The target is BolA-like protein 2 from Laurasiatheria, and the sequence used may cover just one domain of it. The site takes in the protein's N-terminal end, the first helix and a neighbouring beta sheet, with other helices at its edges.

Target sequence: MELSAEYLREKLQRDLEAEHVEVEDTTPNRCASSFRVLVVSAKFEGKPLLQRHRLVNTCLAEELLHIHAFEQKTLTPEQWAREQQK

The binder is an antibody Fv, starting from: VH: QVQLVQSGAEVKKPGASVKVSCKASGYDYTYAVIHWVRQAPGQGLEWMGRIRYKDGDAKYAPRLQDRVTMTRDTSTSTVYMELSSLRSEDTAVYYCARFSLDHTSYWGQGTTVTVSS VL: DVVMTQSPLSLPVTLGQPASISCKSSQSLLSYFGKNRLNWFQQRPGQSPRRLIYEASNRVSGVPDRFSGSGSGTDFTLKISRVEAEDVGVYYCMQDVFSPYTFGQGTRLEIK

Co-folded model of the target and the binder:
Amino acid sequence: MELSAEYLREKLQRDLEAEHVEVEDTTPNRCASSFRVLVVSAKFEGKPLLQRHRLVNTCLAEELLHIHAFEQKTLTPEQWAREQQK
Amino acid sequence: QVQLVQSGAEVKKPGASVKVSCKASGYDYTYAVIHWVRQAPGQGLEWMGRIRYKDGDAKYAPRLQDRVTMTRDTSTSTVYMELSSLRSEDTAVYYCARFSLDHTSYWGQGTTVTVSS
Amino acid sequence: DVVMTQSPLSLPVTLGQPASISCKSSQSLLSYFGKNRLNWFQQRPGQSPRRLIYEASNRVSGVPDRFSGSGSGTDFTLKISRVEAEDVGVYYCMQDVFSPYTFGQGTRLEIK
Repeated sequence: MELSAEYLREKLQRDLEAEHVEVEDTTPNRCASSFRVLVVSAKFEGKPLLQRHRLVNTCLAEELLHIHAFEQKTLTPEQWAREQQK
Repeated sequence: QVQLVQSGAEVKKPGASVKVSCKASGYDYTYAVIHWVRQAPGQGLEWMGRIRYKDGDAKYAPRLQDRVTMTRDTSTSTVYMELSSLRSEDTAVYYCARFSLDHTSYWGQGTTVTVSS
Repeated sequence: DVVMTQSPLSLPVTLGQPASISCKSSQSLLSYFGKNRLNWFQQRPGQSPRRLIYEASNRVSGVPDRFSGSGSGTDFTLKISRVEAEDVGVYYCMQDVFSPYTFGQGTRLEIK
């Protein structure tokens, strides 16, 4: 499969103006492409989880047609700062 | 199997522009991210930017962003890097590279650009 | 920009002896998913670079097992257990977490 973690990270970062993005390829040996993502963006502020996930899914609408399993974690910059356990 | 073949060496005068090509073969490049890295004589590697092949979106190192442009031609599986307002310190070998494919890195052979009066 | 600092910059080694190269980053390269996003590249004289190590410690297919990587967070090491003549070249660490991607200054490995 030609779809890569690097491609997804760069697209999410630009399209959601994300402060931080991490993408991990979770594809098992015999399965179609699978990924998990962390996206940190101010665009998530004030939005419930479902709406934040919709922003990601809209950004990756074409790519998701080729992804078997997709997991996402969507954080505001404030949530990300707390996640890093300051 | 995966090959990146670059255009030949260039000699330019200060103030000119250079456009280096990088032709891809051996794989579907739809989702490729192609990077450009340069190396001045006797110096280390400097990342210049990258272009997403699918839509042509480019991101440049801040130090170069006023002078560098990356484009692609989907009909020929080719990406281009153009550097304008050339200076003597732009003398370098310019590489295109594709990272992340099975963790192996694929690099073009390099294009020597010499800027001299 | 994330600054990647290598030491030593010049490393003369006797054939068959070990070599060790340090790389320090100005920011942690440990991902949320627990991966250290640090790469090691080798550039032999007159050649394009090639990746040896990804995610701090994983060898790229075809890289001899005398090469190993270790480290976490900001401190990373590349080791060659027994240096061979073909190992002459310049070694670079590189981070691909933060834009712009950045390389260390390079460590020139030479046979004494």

Numbering runs sequentially along each chain and follows no antibody scheme. All structures and binding outcomes here are computed, and none is measured. Each step is compared with the working design, the best variant up to that point.

With heavy p.Asp28Lys/light p.Phe33Gln, the binder is predicted to bind far less tightly. Heavy Asp28 only grazes target Glu2, whereas light Phe33, in CDR-L1, lies across target Glu22, Glu24, Arg36, Val37 and Leu38 and makes a backbone hydrogen bond with Glu22. The variant has no reliable pose. Losing the ring from the sheet is the likelier cause, but the swaps are not tested separately. Neither is kept.

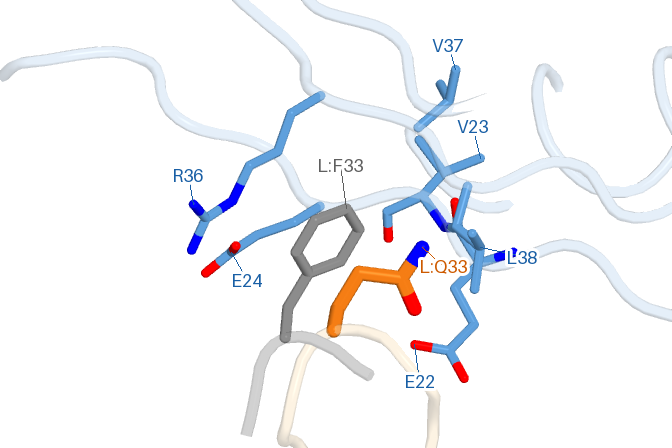
Light p.Phe33Gln, overlaid on the earlier pose near target Glu22, Glu24, Arg36 and Leu38, with the old side chain gray, the new one orange and target residues blue. Dashes in these pictures mark polar contacts in a single prediction; the discussion ignores those that don't recur across predictions.

The binder bearing heavy p.Val33Thr is expected to engage the target less tightly than the working design does. This CDR-H1 valine rests against target Glu6 and Tyr7 on the first helix, and with threonine the complex cannot be placed confidently. The two residues are similar in shape, which suggests that a hydroxyl is unwelcome where a methyl sat. Valine stays.

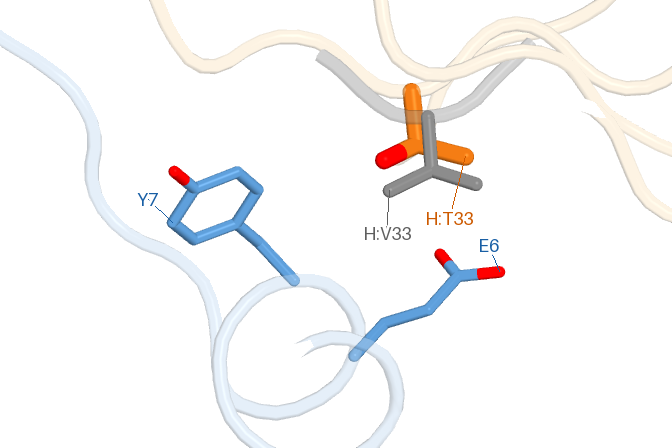
Heavy p.Val33Thr beside target Glu6 and Tyr7.

Given heavy p.Asp28Ala/light p.Phe33Glu, predicted binding drops sharply. Again a marginal contact with target Glu2 changes along with the ring covering the sheet, and no dependable pose emerges. Glutamate would bring negative charge close to target Glu22 and Glu24, a plausible penalty, although the heavy swap may contribute. Both are discarded.

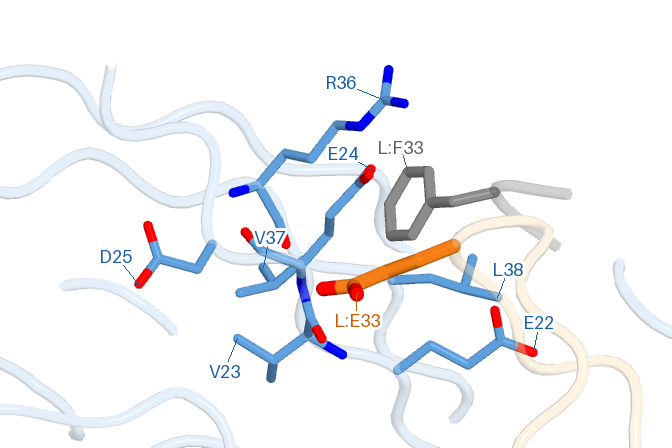
Light p.Phe33Glu, overlaid on the earlier pose near target Glu22, Glu24, Asp25, Arg36 and Leu38.

Swapping in light p.Val97Phe is predicted to make a stronger binder. Valine in this CDR-L3 position hardly reaches target Arg9 and His20, while phenylalanine settles against target His20 and Glu22. The larger side chain probably fills space beside the strand that valine leaves open. The swap joins the working design.

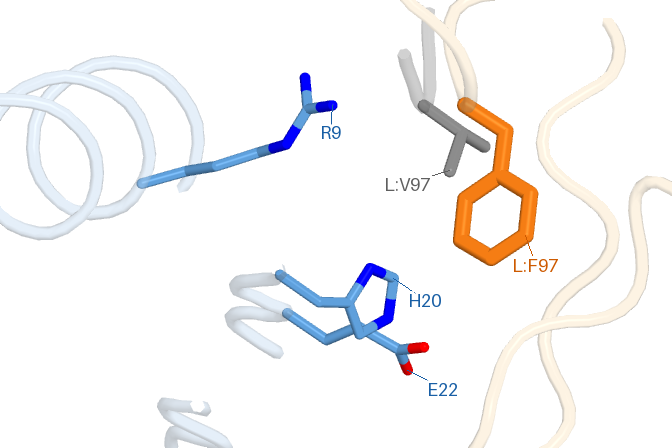
Light p.Val97Phe with target Arg9, His20 and Glu22.

In the light p.Phe33Asn mutant, computed binding is greatly diminished. Phenylalanine's broad contact with the target sheet gives way to a complex with no trustworthy pose. This swap stands alone, so it supports the inference that a polar side chain cannot replace the ring. Phenylalanine is retained.

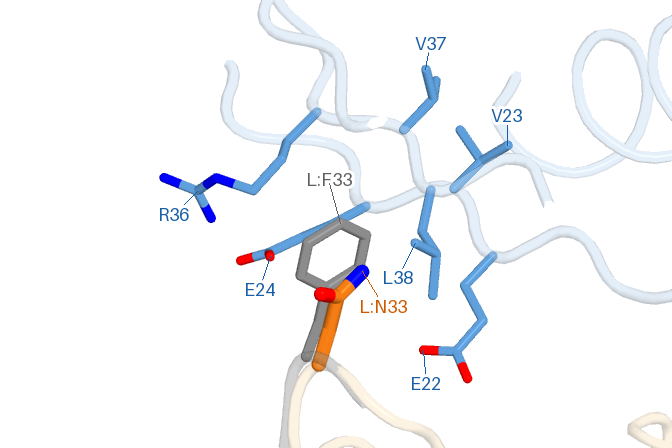
Light p.Phe33Asn against target Glu22 to Glu24 and Arg36 to Leu38.

With heavy p.Phe99Asn, the modelled binder appears to bind more tightly. The CDR-H3 phenylalanine merely brushes target Glu6, whereas asparagine hydrogen-bonds to it. An amide is likely a better neighbour for that carboxylate than a nonpolar ring. Light Tyr101 also regains a hydrogen bond to target Glu10 seen in the starting design. The swap is carried forward.

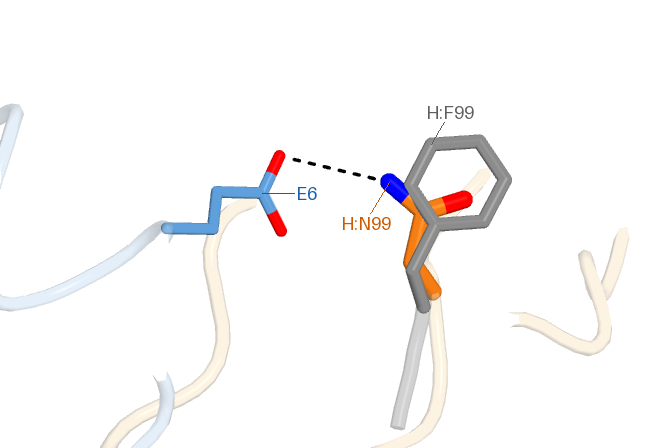
Heavy p.Phe99Asn next to target Glu6.

The binder bearing light p.Tyr101Val is predicted to engage the target about as tightly as the working design does. Tyrosine in CDR-L3 hydrogen-bonds to target Arg9 and Glu10, and valine makes no lasting contact. Elsewhere, heavy Tyr27 gains a hydrogen bond to target Glu2, and heavy Lys59 nears the similarly charged target Arg9. The tyrosine's bonds seem dispensable or offset, but the swap is not adopted.

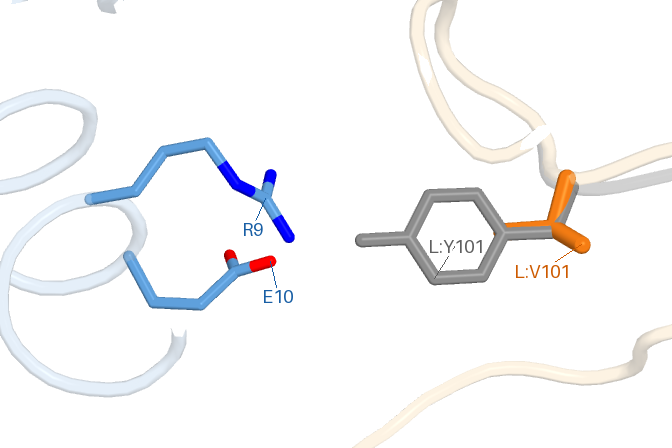
Light p.Tyr101Val with target Arg9 and Glu10.

Given light p.Ser31Phe, modelled binding falls steeply. The small CDR-L1 serine hydrogen-bonds to target Glu22, and the variant yields no convincing pose. Phenylalanine lacks the hydroxyl and may also crowd the loop where it meets the strand. Serine stays.

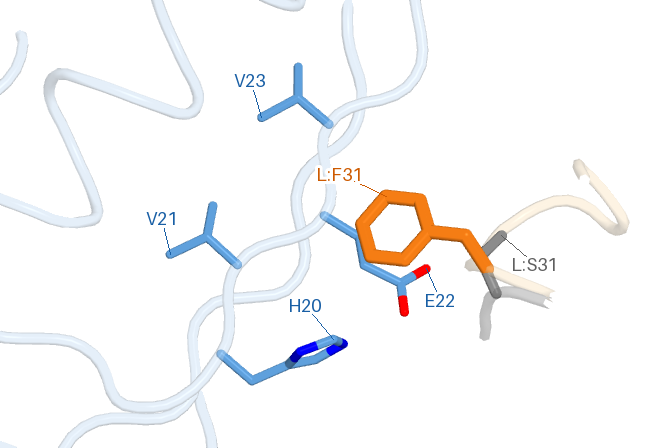
Light p.Ser31Phe, overlaid on the earlier pose beside target His20 to Val23.

Swapping in heavy p.Tyr27Trp is expected to leave a roughly equal binder. Both rings only skim target Glu2 from CDR-H1, so the added bulk apparently finds nothing more to hold. The working design keeps tyrosine.

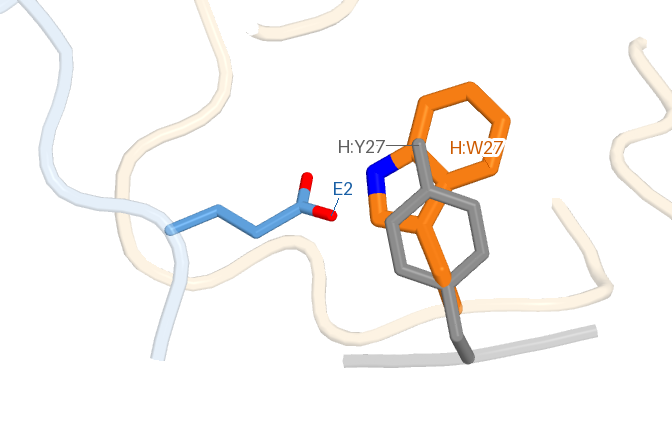
Heavy p.Tyr27Trp near target Glu2.

In the heavy p.Tyr31Trp mutant, predicted binding is essentially preserved. The CDR-H1 tyrosine covers target Met1, Leu3 and Tyr7. Tryptophan keeps these and extends to target Glu2, Glu62, Glu63 and His66. The contacts do not explain why this wider footprint brings no gain, and the swap is set aside.

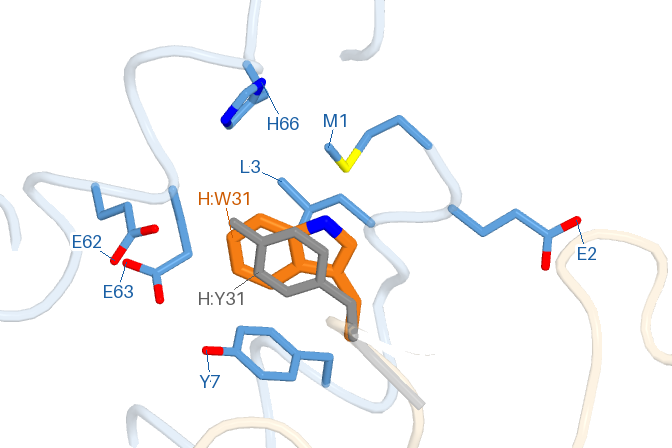
Heavy p.Tyr31Trp among target Met1, Leu3, Tyr7, Glu62, Glu63 and His66.

With light p.Tyr32Val, the binder is predicted to bind less tightly. This CDR-L1 tyrosine leans on target Leu38, Lys73, Trp80 and Glu83, hydrogen-bonding to the last. Valine keeps the backbone bond with target Glu22 and touches Glu22, Leu38 and Trp80, but misses Lys73 and Glu83. Light Ser31 and Phe33 also lose their hydrogen bonds with target Glu22, and Phe33 lifts off target Leu38. The tyrosine may therefore help seat the whole loop, and it stays.

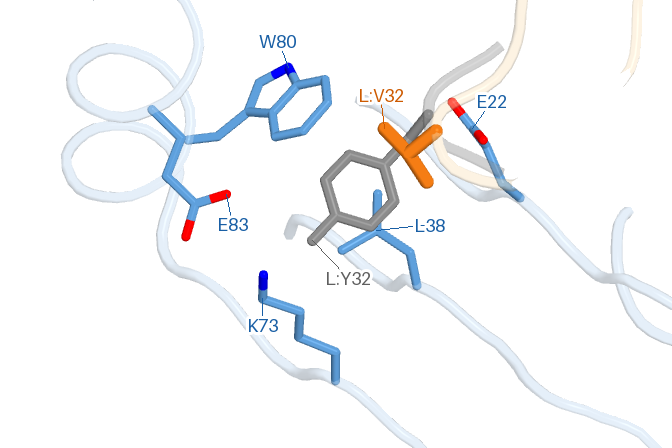
Light p.Tyr32Val with target Glu22, Leu38, Lys73, Trp80 and Glu83.

The binder bearing heavy p.Tyr31Ile/light p.Phe97Trp is expected to engage the target far less tightly than the working design does. Heavy Tyr31 contacts target Met1, Leu3 and Tyr7, and light Phe97 contacts target His20 and Glu22, but their replacements cannot be positioned with confidence. Isoleucine may lack the needed flat surface, or tryptophan may overfill the space by the strand. The step cannot tell these apart, and both swaps are dropped.

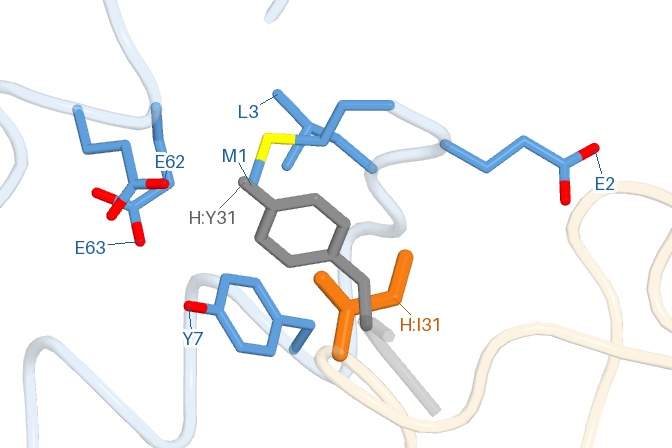
Heavy p.Tyr31Ile among target Met1, Leu3, Tyr7, Glu62 and Glu63.

Given light p.Tyr32Ile, computed binding drops. Isoleucine retains the backbone bond with target Glu22 and touches Glu22 and Leu38, but gives up target Lys73, Trp80 and Glu83. Light Ser31 and Phe33 again lose their bonds with target Glu22. As with valine, a branched aliphatic residue seems unable to match the ring's reach or its support of the loop. Tyrosine remains.

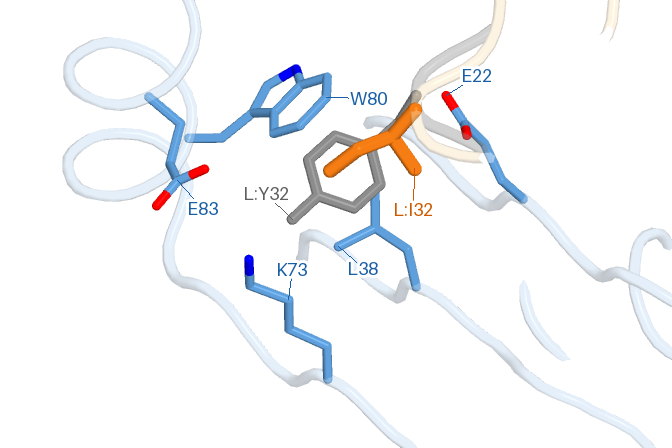
Light p.Tyr32Ile with target Glu22, Leu38, Lys73, Trp80 and Glu83.

Swapping in heavy p.Arg98Lys is predicted to leave the binder about as good. In the working design this CDR-H3 arginine scarcely meets target Glu2, while lysine forms a salt bridge with it and heavy Tyr27 adds a hydrogen bond. However, heavy Arg52 approaches the positive target Arg14, and light Tyr101 loses its bond to target Glu10. The changes may cancel, and arginine is kept.

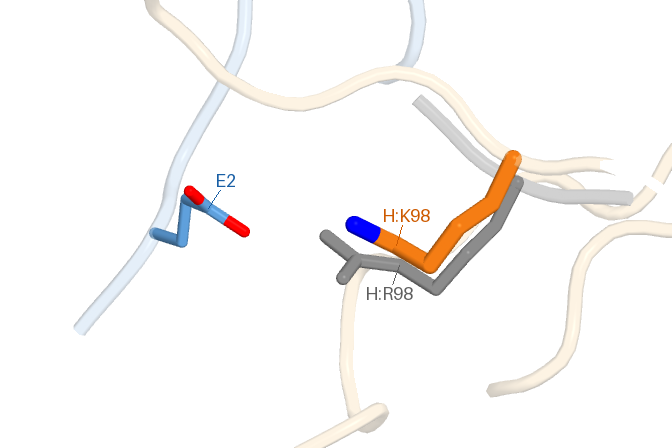
Heavy p.Arg98Lys beside target Glu2.

In the heavy p.Arg52Leu/p.Leu101Lys mutant, predicted binding is enhanced. Heavy Arg52, in CDR-H2, lies against target Tyr7, Glu10 and Lys11, and leucine keeps only Glu10. Heavy Leu101, in CDR-H3, touches target Glu2 and Ser4. Lysine there stays on Glu2, adds a backbone hydrogen bond with it, and reaches target Asp25 with a salt bridge and Ser33 with a hydrogen bond.

Elsewhere, heavy Asp55 gains a salt bridge to target Arg14, heavy Tyr27 a hydrogen bond to target Glu2, and light Asp96 a backbone bond with target Arg9. Target Arg14 loses a backbone bond with heavy Ala58 but is no longer close to heavy Arg50. Less positive charge near the helix's basic residues and a new charge pair could both help, though neither swap can be credited alone. Both are carried forward.

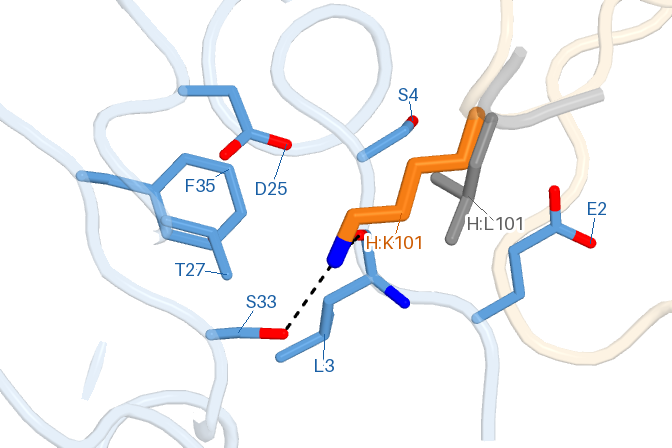
Heavy p.Leu101Lys with target Glu2, Ser4, Asp25, Thr27, Ser33 and Phe35.

With heavy p.Asp57Ser, the modelled binder appears to bind about as tightly. The CDR-H2 aspartate's packing and salt bridge with target Arg14 become a hydrogen bond from serine, and heavy Tyr27 loses its hold on target Glu2. Heavy Asp55 also pairs with target Arg14, which may make a second acid unnecessary. The swap is not taken up.

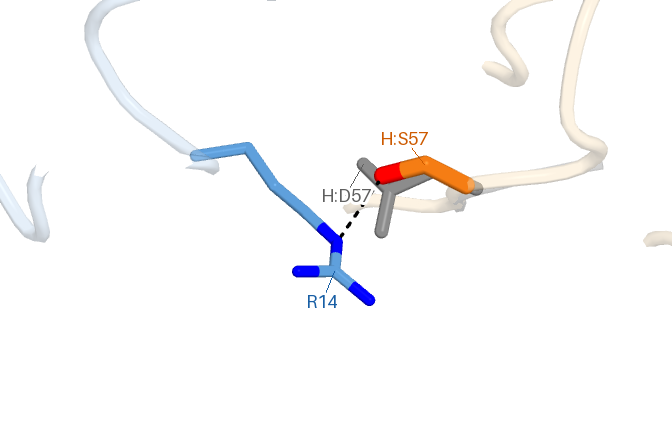
Heavy p.Asp57Ser next to target Arg14.

The best design overall carries heavy p.Arg52Leu/p.Phe99Asn/p.Leu101Lys and light p.Val97Phe, and is predicted to bind far more tightly than the starting design.

Its sequence is: VH: QVQLVQSGAEVKKPGASVKVSCKASGYDYTYAVIHWVRQAPGQGLEWMGRILYKDGDAKYAPRLQDRVTMTRDTSTSTVYMELSSLRSEDTAVYYCARNSKDHTSYWGQGTTVTVSS VL: DVVMTQSPLSLPVTLGQPASISCKSSQSLLSYFGKNRLNWFQQRPGQSPRRLIYEASNRVSGVPDRFSGSGSGTDFTLKISRVEAEDVGVYYCMQDFFSPYTFGQGTRLEIK

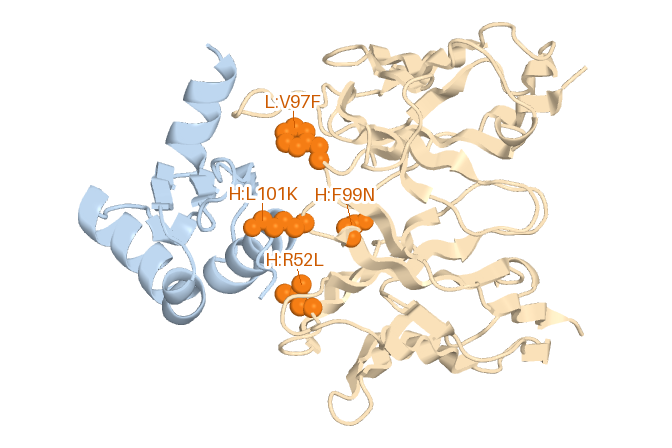
The whole final complex, with the target pale blue, the binder pale orange and side chains that differ from the start as orange spheres.

On the target's sheet, the predictions favor aromatic packing supported by hydrogen bonds to target Glu22. That means a small serine at light 31, tyrosine at light 32, and phenylalanine at light 33 and 97. Along the first helix and N-terminus, they favor an aromatic ring at heavy 31, nonpolar valine at heavy 33, and asparagine at heavy 99 to partner target Glu6. They also favor, as a pair, neutral leucine at heavy 52 and lysine at heavy 101 reaching target Asp25. Heavy 27, 57 and 98 and light 101 tolerate the swaps tried. The predictions argue against polar residues at light 33, threonine at heavy 33, bulk at light 31, branched aliphatic residues at light 32, and heavy Ile31 combined with light Trp97.